# Fitting a nanobody to the loops of a mite MSS4-like protein

Let's begin with a proline. It sits between an isoleucine and a glycine in a loop of our target, the guanine nucleotide exchange factor MSS4-like protein of Sarcoptes scabiei. Facing it is a nanobody of 112 residues. Every structure and outcome here is computed, not measured.

The target: MAEPEEICEDPPLKFEVNDAGKNAINVYCKIPGCKSLVFLADCALLEQYERVLPIDKTETLVKRFWRIDNMYQFENVSFTQEADTKDGKIKYLACCDCEYGPIGFQDLDTKICYVACDRVCYADCSSR

The starting nanobody: EVQLVESGGGLVQAGGSLRLSCVASGISIENGVLAWYRQPPGNERDWVATIIGEKLLYADSVKGRFTVSRDNAKNTLYLQMNSLEPEDTATYYCWDLNNRIWGQGTLVTVSS

Predicted complex (target, then binder):
Amino acid sequence: MAEPEEICEDPPLKFEVNDAGKNAINVYCKIPGCKSLVFLADCALLEQYERVLPIDKTETLVKRFWRIDNMYQFENVSFTQEADTKDGKIKYLACCDCEYGPIGFQDLDTKICYVACDRVCYADCSSR
Amino acid sequence: EVQLVESGGGLVQAGGSLRLSCVASGISIENGVLAWYRQPPGNERDWVATIIGEKLLYADSVKGRFTVSRDNAKNTLYLQMNSLEPEDTATYYCWDLNNRIWGQGTLVTVSS
Repeated sequence: MAEPEEICEDPPLKFEVNDAGKNAINVYCKIPGCKSLVFLADCALLEQYERVLPIDKTETLVKRFWRIDNMYQFENVSFTQEADTKDGKIKYLACCDCEYGPIGFQDLDTKICYVACDRVCYADCSSR
Repeated sequence: EVQLVESGGGLVQAGGSLRLSCVASGISIENGVLAWYRQPPGNERDWVATIIGEKLLYADSVKGRFTVSRDNAKNTLYLQMNSLEPEDTATYYCWDLNNRIWGQGTLVTVSS
């Protein structure tokens, strides 16, 4: 069978960042029909940063994150209970509306938030 | 191997009902993110409904007429379609977010 069409755009192949190195477009929840806006354009810096996330009961290495230094820049994100990891204490991030997660984590020492580039959607919610 | 197989499509008169099934194999749907899409003849694939955990999401065009559910024991996703309209004519697909797989589709034709 041919591979299905992409429902929600994957992270930009060229890291569509603006001149300040921040996301050039809005970032949305990946869940079809959710339409939750995670953060607006010009909010997050693109970083190469390796962390393991617990995805589907599997520890998965993620290598690209949107960095947000101030949690109040999020439009719709919820934070889980604290977790102790080998890299420190964190809270995982999930969609506030549909609870899809983890989509990233917050480092509790620095309060910096990291959103995995491949666990969010870059397409206009109204089109999908 | 992971597969999704839709069934239950057919010809129905406007105002009628159909229930579509999507049987999953190679994965468990219990904790999955699953959706129904439809592709009307000659048009692009449109989102219909999503189930994630206890949350149910519906396109405005089907809200109140369609109901999505799952039966974990049968590893099956359902779409109950009531008050069908000719505009609901399409091939219906189920889709699994985590594995990024589509079923082969089942055709629903609603006659006036």

Numbering runs sequentially along each chain, without an antibody scheme. Our proline is target P32. At the start, binder W47 and W95 rest against it, and binder T50 hydrogen-bonds to its backbone. Each trial mutates the best design so far, which we call the parent.

## 1. L97F

We first put phenylalanine at L97 in the binder's CDR3, where leucine touches target K30 and Y100. The binder carrying L97F is predicted to underperform the parent, so we keep the starting design.

The ring lies against target I31 and P32 instead, and the pose shifts. Binder V33 and I52 lose target I31, and binder T50 loses its hydrogen bond. The larger side chain apparently fits at its neighbours' expense.

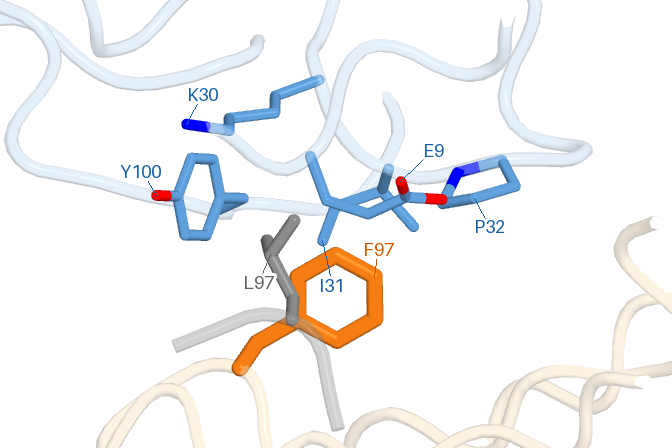
L97F with target E9, K30, I31, P32 and Y100; in close-ups, the old side chain is gray, the new one orange and the target's residues blue. In every panel, a dashed line is a polar contact in that particular model; only those that persist from model to model count as bonds in the text.

## 2. V33I and L97F

Now we pair that mutation with V33I in CDR1, where valine touches target I31. With both, the modelled complex is more stable, and this becomes the parent.

Binder I33 reaches target I31 and Y100, while F97 covers target K30, I31, P32 and Y100, although binder W95 loses the proline. So isoleucine helps when phenylalanine is present, perhaps by filling space that lets the ring settle. We haven't seen V33I alone.

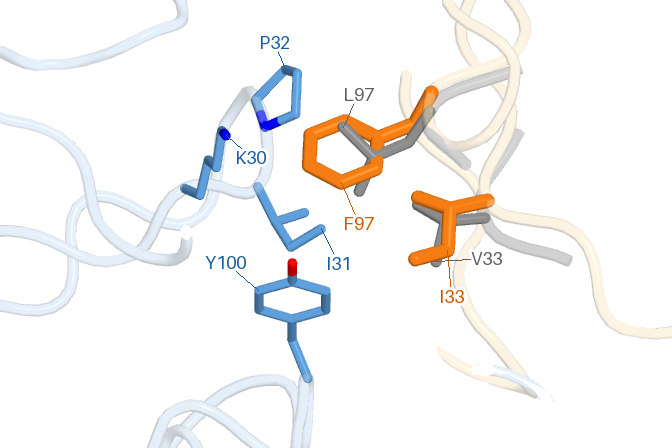
V33I and L97F with target K30, I31, P32 and Y100.

## 3. S28T, G53N and E54D

Next come S28T in CDR1, and G53N and E54D in CDR2. None of the old residues has a steady target contact. With these mutations, predicted affinity rises, and we carry all three forward.

Only N53 gains a partner, hydrogen-bonding to the backbone of target C98. That makes its amide the likeliest contributor, though this trial cannot separate the three.

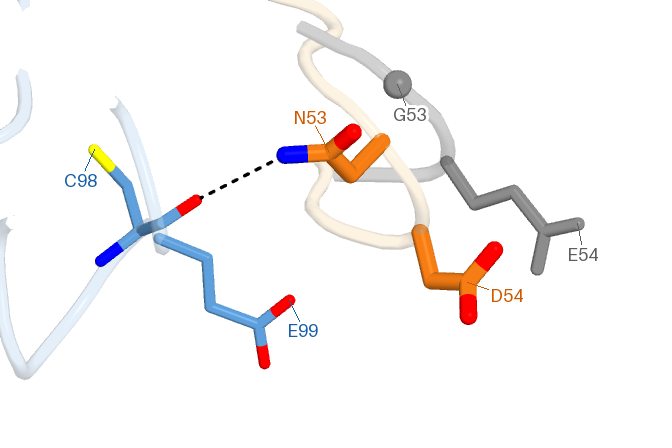
G53N and E54D with target C98 and E99.

## 4. I33T

Back in CDR1, we substitute threonine for I33, which lies against target I31 and Y100. With I33T, the binder is expected to bind far less tightly, and the parent stays.

Threonine only grazes those residues. The pose shifts, binder T50 loses its hydrogen bond, and binder F97 loses target K30 and Y100. Binder D96 also nears the like-charged target D56. A small, polar side chain probably cannot support this hydrophobic cluster.

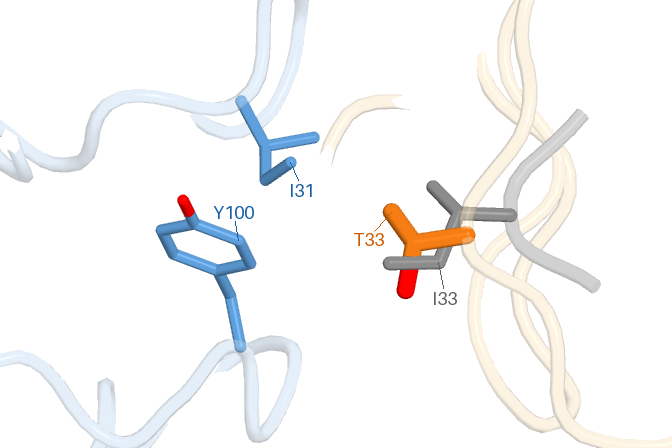
I33T with target I31 and Y100.

## 5. F97R

Here arginine replaces binder F97, whose ring contacts target K30, I31, P32 and Y100. The binder carrying F97R falls far short of the parent in predicted binding, so we keep phenylalanine.

No reliable pose emerges, leaving us to reason from chemistry: a positive charge probably suits neither the hydrophobic patch nor target K30.

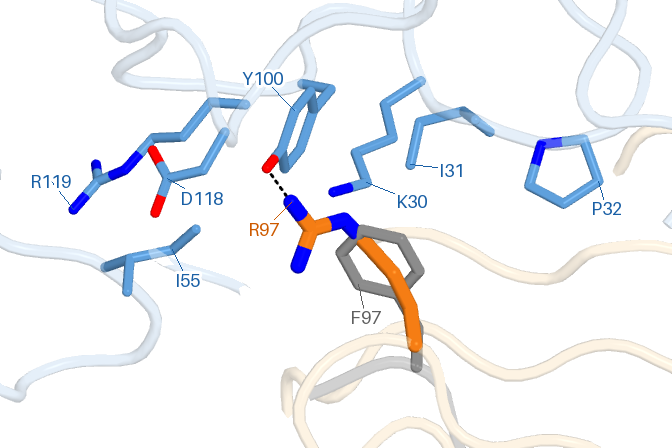
F97R with target residues including K30, I31, P32 and Y100.

## 6. I33F and N98Q

We now enlarge binder I33, which touches target I31 and Y100, and lengthen N98 in CDR3, which just brushes target D56. With I33F and N98Q, the complex is predicted to be far less stable, and we keep neither.

The new contacts are uncertain. A ring at position 33 may crowd the cluster, but the glutamine could share the blame.

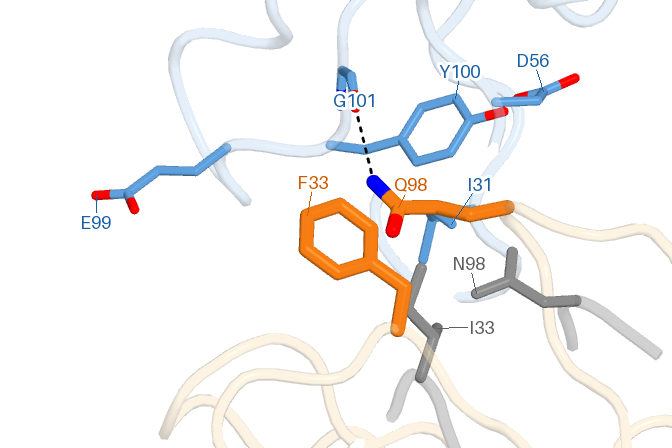
I33F and N98Q with target I31, D56, E99, Y100 and G101.

## 7. I52V

In CDR2, I52 rests on target I31, C98 and Y100, and we trim it by one carbon. With I52V, computed affinity stays about where it was, so the parent stands.

Valine keeps target I31 and C98 but loses Y100, suggesting that this particular contact adds little.

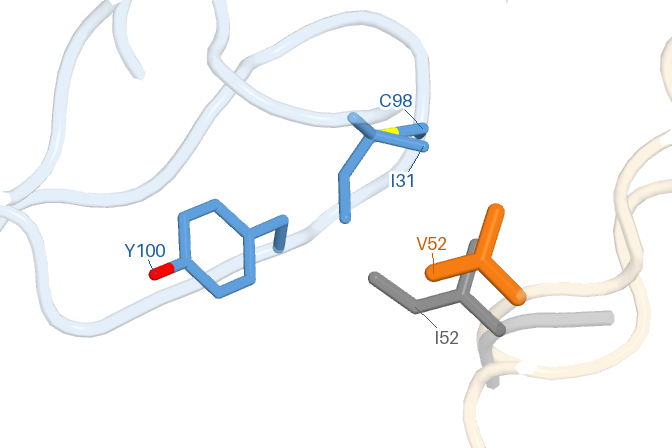
I52V with target I31, C98 and Y100.

## 8. R100D

The binder's R100, in CDR3, sits near another positive charge, target K30. We reverse its charge. With R100D, the binder is expected to bind more tightly, and we have a new parent.

The aspartate finds no steady partner, while binder W102 gains contact with target R128. Relief of repulsion is a plausible explanation, since no salt bridge appears.

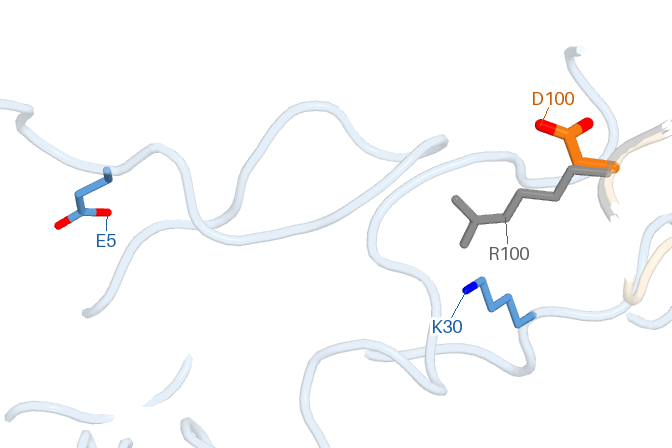
R100D with target E5 and K30.

## 9. I52P, L57K and W95P

In CDR2, I52 touches target I31, C98 and Y100, and L57 touches target G33 and C34. In CDR3, W95 meets target P32 and R128. The binder carrying I52P, L57K and W95P is predicted to underperform the parent by a wide margin, and we set it aside.

It cannot be placed with confidence. The prolines may distort the backbone, and lysine puts charge at a nonpolar contact, but we cannot single out a cause.

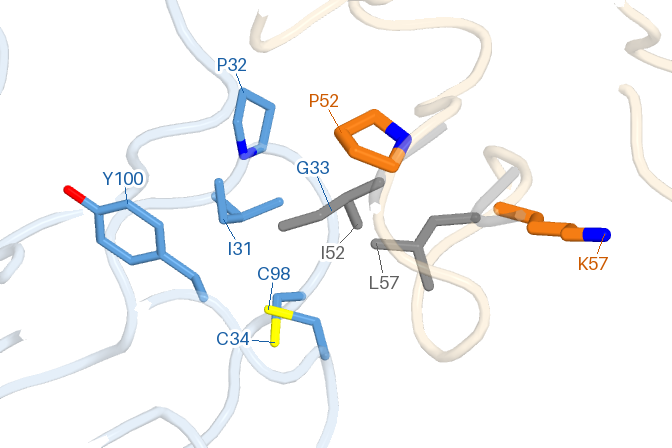
I52P and L57K, laid onto the parent's pose, with target I31, P32, G33, C34, C98 and Y100.

## 10. T50F and W95Y

Both positions here meet target P32: T50 in CDR2 bonds to its backbone, and binder W95 leans on it and on target R128. If the binder acquires T50F and W95Y, the modelled complex is much less stable. The parent stays.

We have no dependable pose. Phenylalanine removes the bonding hydroxyl and adds bulk, while tyrosine offers less surface than tryptophan. Either could matter.

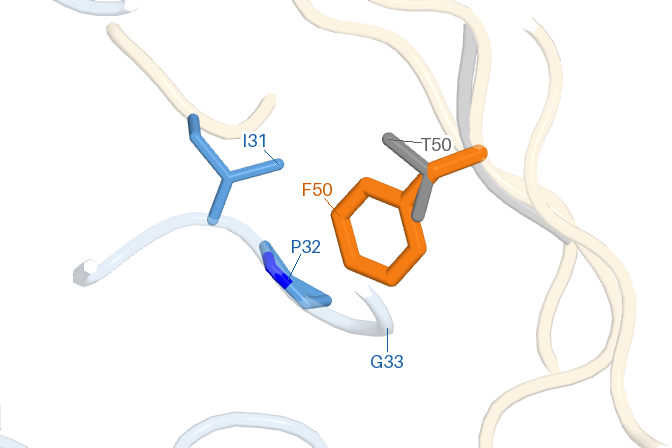
T50F, laid onto the parent's pose, with target I31, P32 and G33.

## 11. I52V and K55R

We again shorten binder I52, over target I31, C98 and Y100, and also mutate K55 in CDR2, which hydrogen-bonds to the backbone of target D97. With I52V and K55R, predicted affinity is essentially unchanged, and neither is kept.

Valine again loses target Y100. Arginine retains the backbone bond, touches target C98 and forms a salt bridge with target E99, whose backbone also gains a bond from binder N53. Notice that these extra contacts bring no clear gain, perhaps because water competes for polar groups.

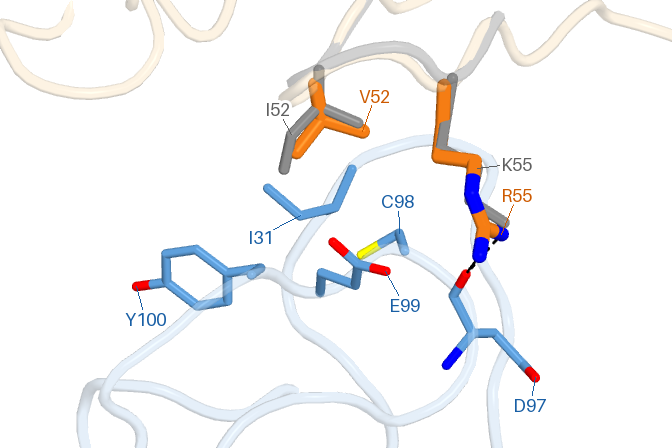
I52V and K55R with target I31, D97, C98, E99 and Y100.

## 12. T50W, I52W and N53L

Staying in CDR2, T50 and N53 bond to the target backbone at P32 and C98, respectively, and I52 contacts target I31, C98 and Y100. With T50W, I52W and N53L, the binder is expected to bind far less tightly, so we discard all three.

There is no trustworthy pose to inspect. Two tryptophans may be too bulky here, and both original hydrogen-bonding groups are gone.

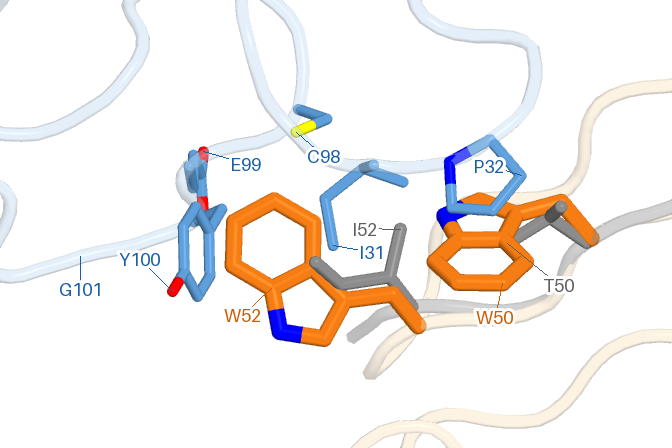
T50W and I52W, laid onto the parent's pose, with target residues including I31, P32, C98 and Y100.

## 13. I52V and N53Q

This time we trim binder I52, with those same contacts, and lengthen N53, the partner of target C98's backbone. The binder carrying I52V and N53Q roughly matches the parent in predicted binding, and the parent remains.

Valine holds target I31 and C98. Glutamine loses the backbone bond and only skims target E99, which gains a salt bridge with binder K55. That bridge may compensate, or the asparagine's bond may be worth less than it seemed.

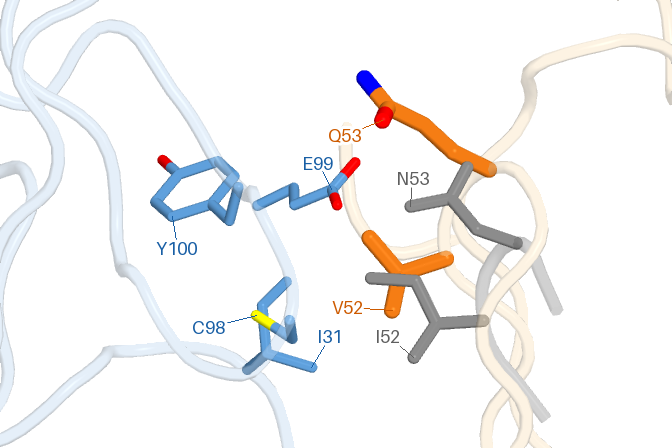
I52V and N53Q with target I31, C98, E99 and Y100.

## 14. F97N

We return to binder F97, spread across target K30, I31, P32 and Y100, and try asparagine. With F97N, the complex is predicted to be less stable, so phenylalanine stays.

Asparagine makes only glancing contact with target I31. It is probably too small and polar to cover this patch.

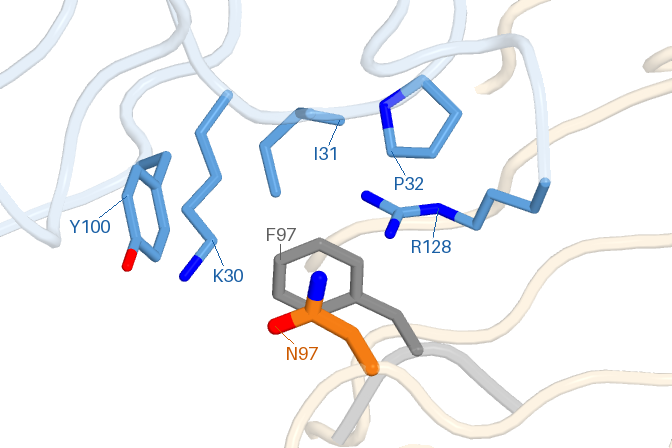
F97N with target K30, I31, P32, Y100 and R128.

## 15. K55R

Now we change only binder K55, which bonds to the backbone of target D97. With K55R, computed affinity holds about level, and we keep lysine.

Arginine makes the same bond, without the salt bridge we saw in trial 11. Either long, positive side chain seems to serve.

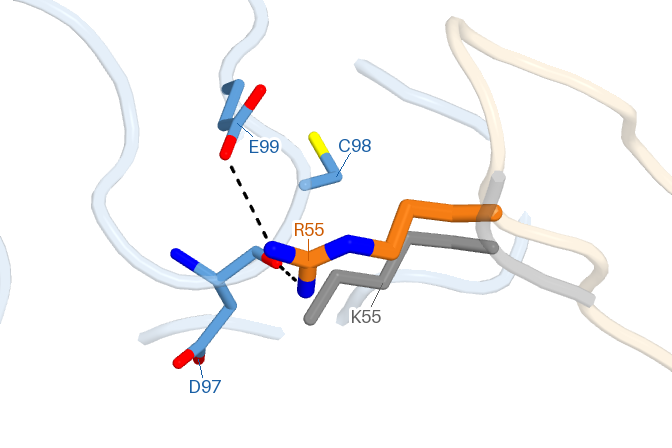
K55R with target D97, C98 and E99.

## 16. I52L

Here leucine replaces its isomer, binder I52, against target I31, C98 and Y100. With I52L, the binder is expected to bind about as tightly, and the parent is retained.

Leucine reaches the same residues, suggesting that the exact branching matters little here.

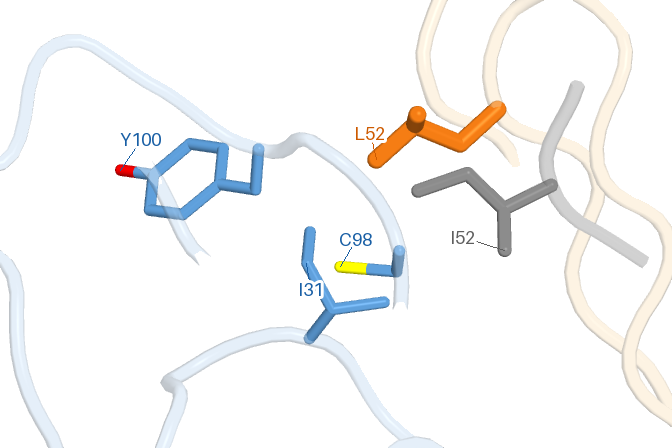
I52L with target I31, C98 and Y100.

## What this target wants

Our best design comes from trial 8 and carries S28T, V33I, G53N, E54D, L97F and R100D. Its predicted binding is far better than the starting design's, and its interface is modelled with confidence.

Its sequence: EVQLVESGGGLVQAGGSLRLSCVASGITIENGILAWYRQPPGNERDWVATIINDKLLYADSVKGRFTVSRDNAKNTLYLQMNSLEPEDTATYYCWDFNNDIWGQGTLVTVSS

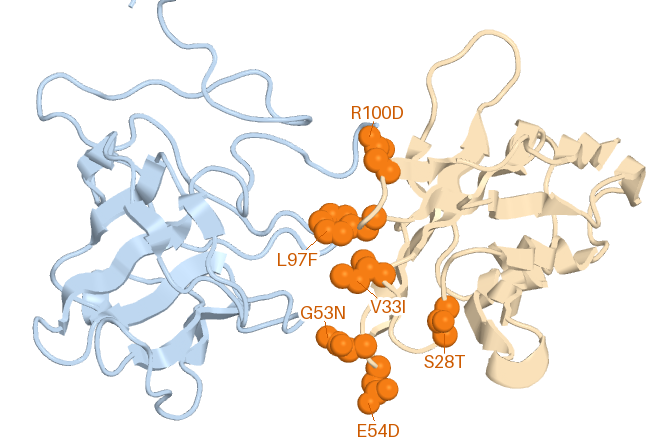
The whole final complex, with the target pale blue, the binder pale orange and the side chains that differ from the start as orange spheres.

So what do the predictions favor? First, they favor hydrophobic cover for target I31, P32 and Y100, with isoleucine at binder position 33 and phenylalanine at 97 together. Binder position 52 accepts isoleucine, leucine or valine. Around these, binder Y37, W47, L57, W95 and W102 meet the proline's loop and target S126 and R128, though none is tested alone.

Second, the favored design hydrogen-bonds to the target backbone: binder T50 to P32, N53 to C98, K55 to D97 and Y37 to S126. Arginine serves equally at 55, and glutamine at 53 is tolerated alongside V52. At binder position 100, aspartate is preferred to arginine.

Finally, the predictions argue against polar or charged replacements in the cluster at binder positions 33 and 97. Less certainly, because these mutations come in groups, they disfavor large rings at 33, 50 and 52, prolines at 52 and 95, and lysine at 57.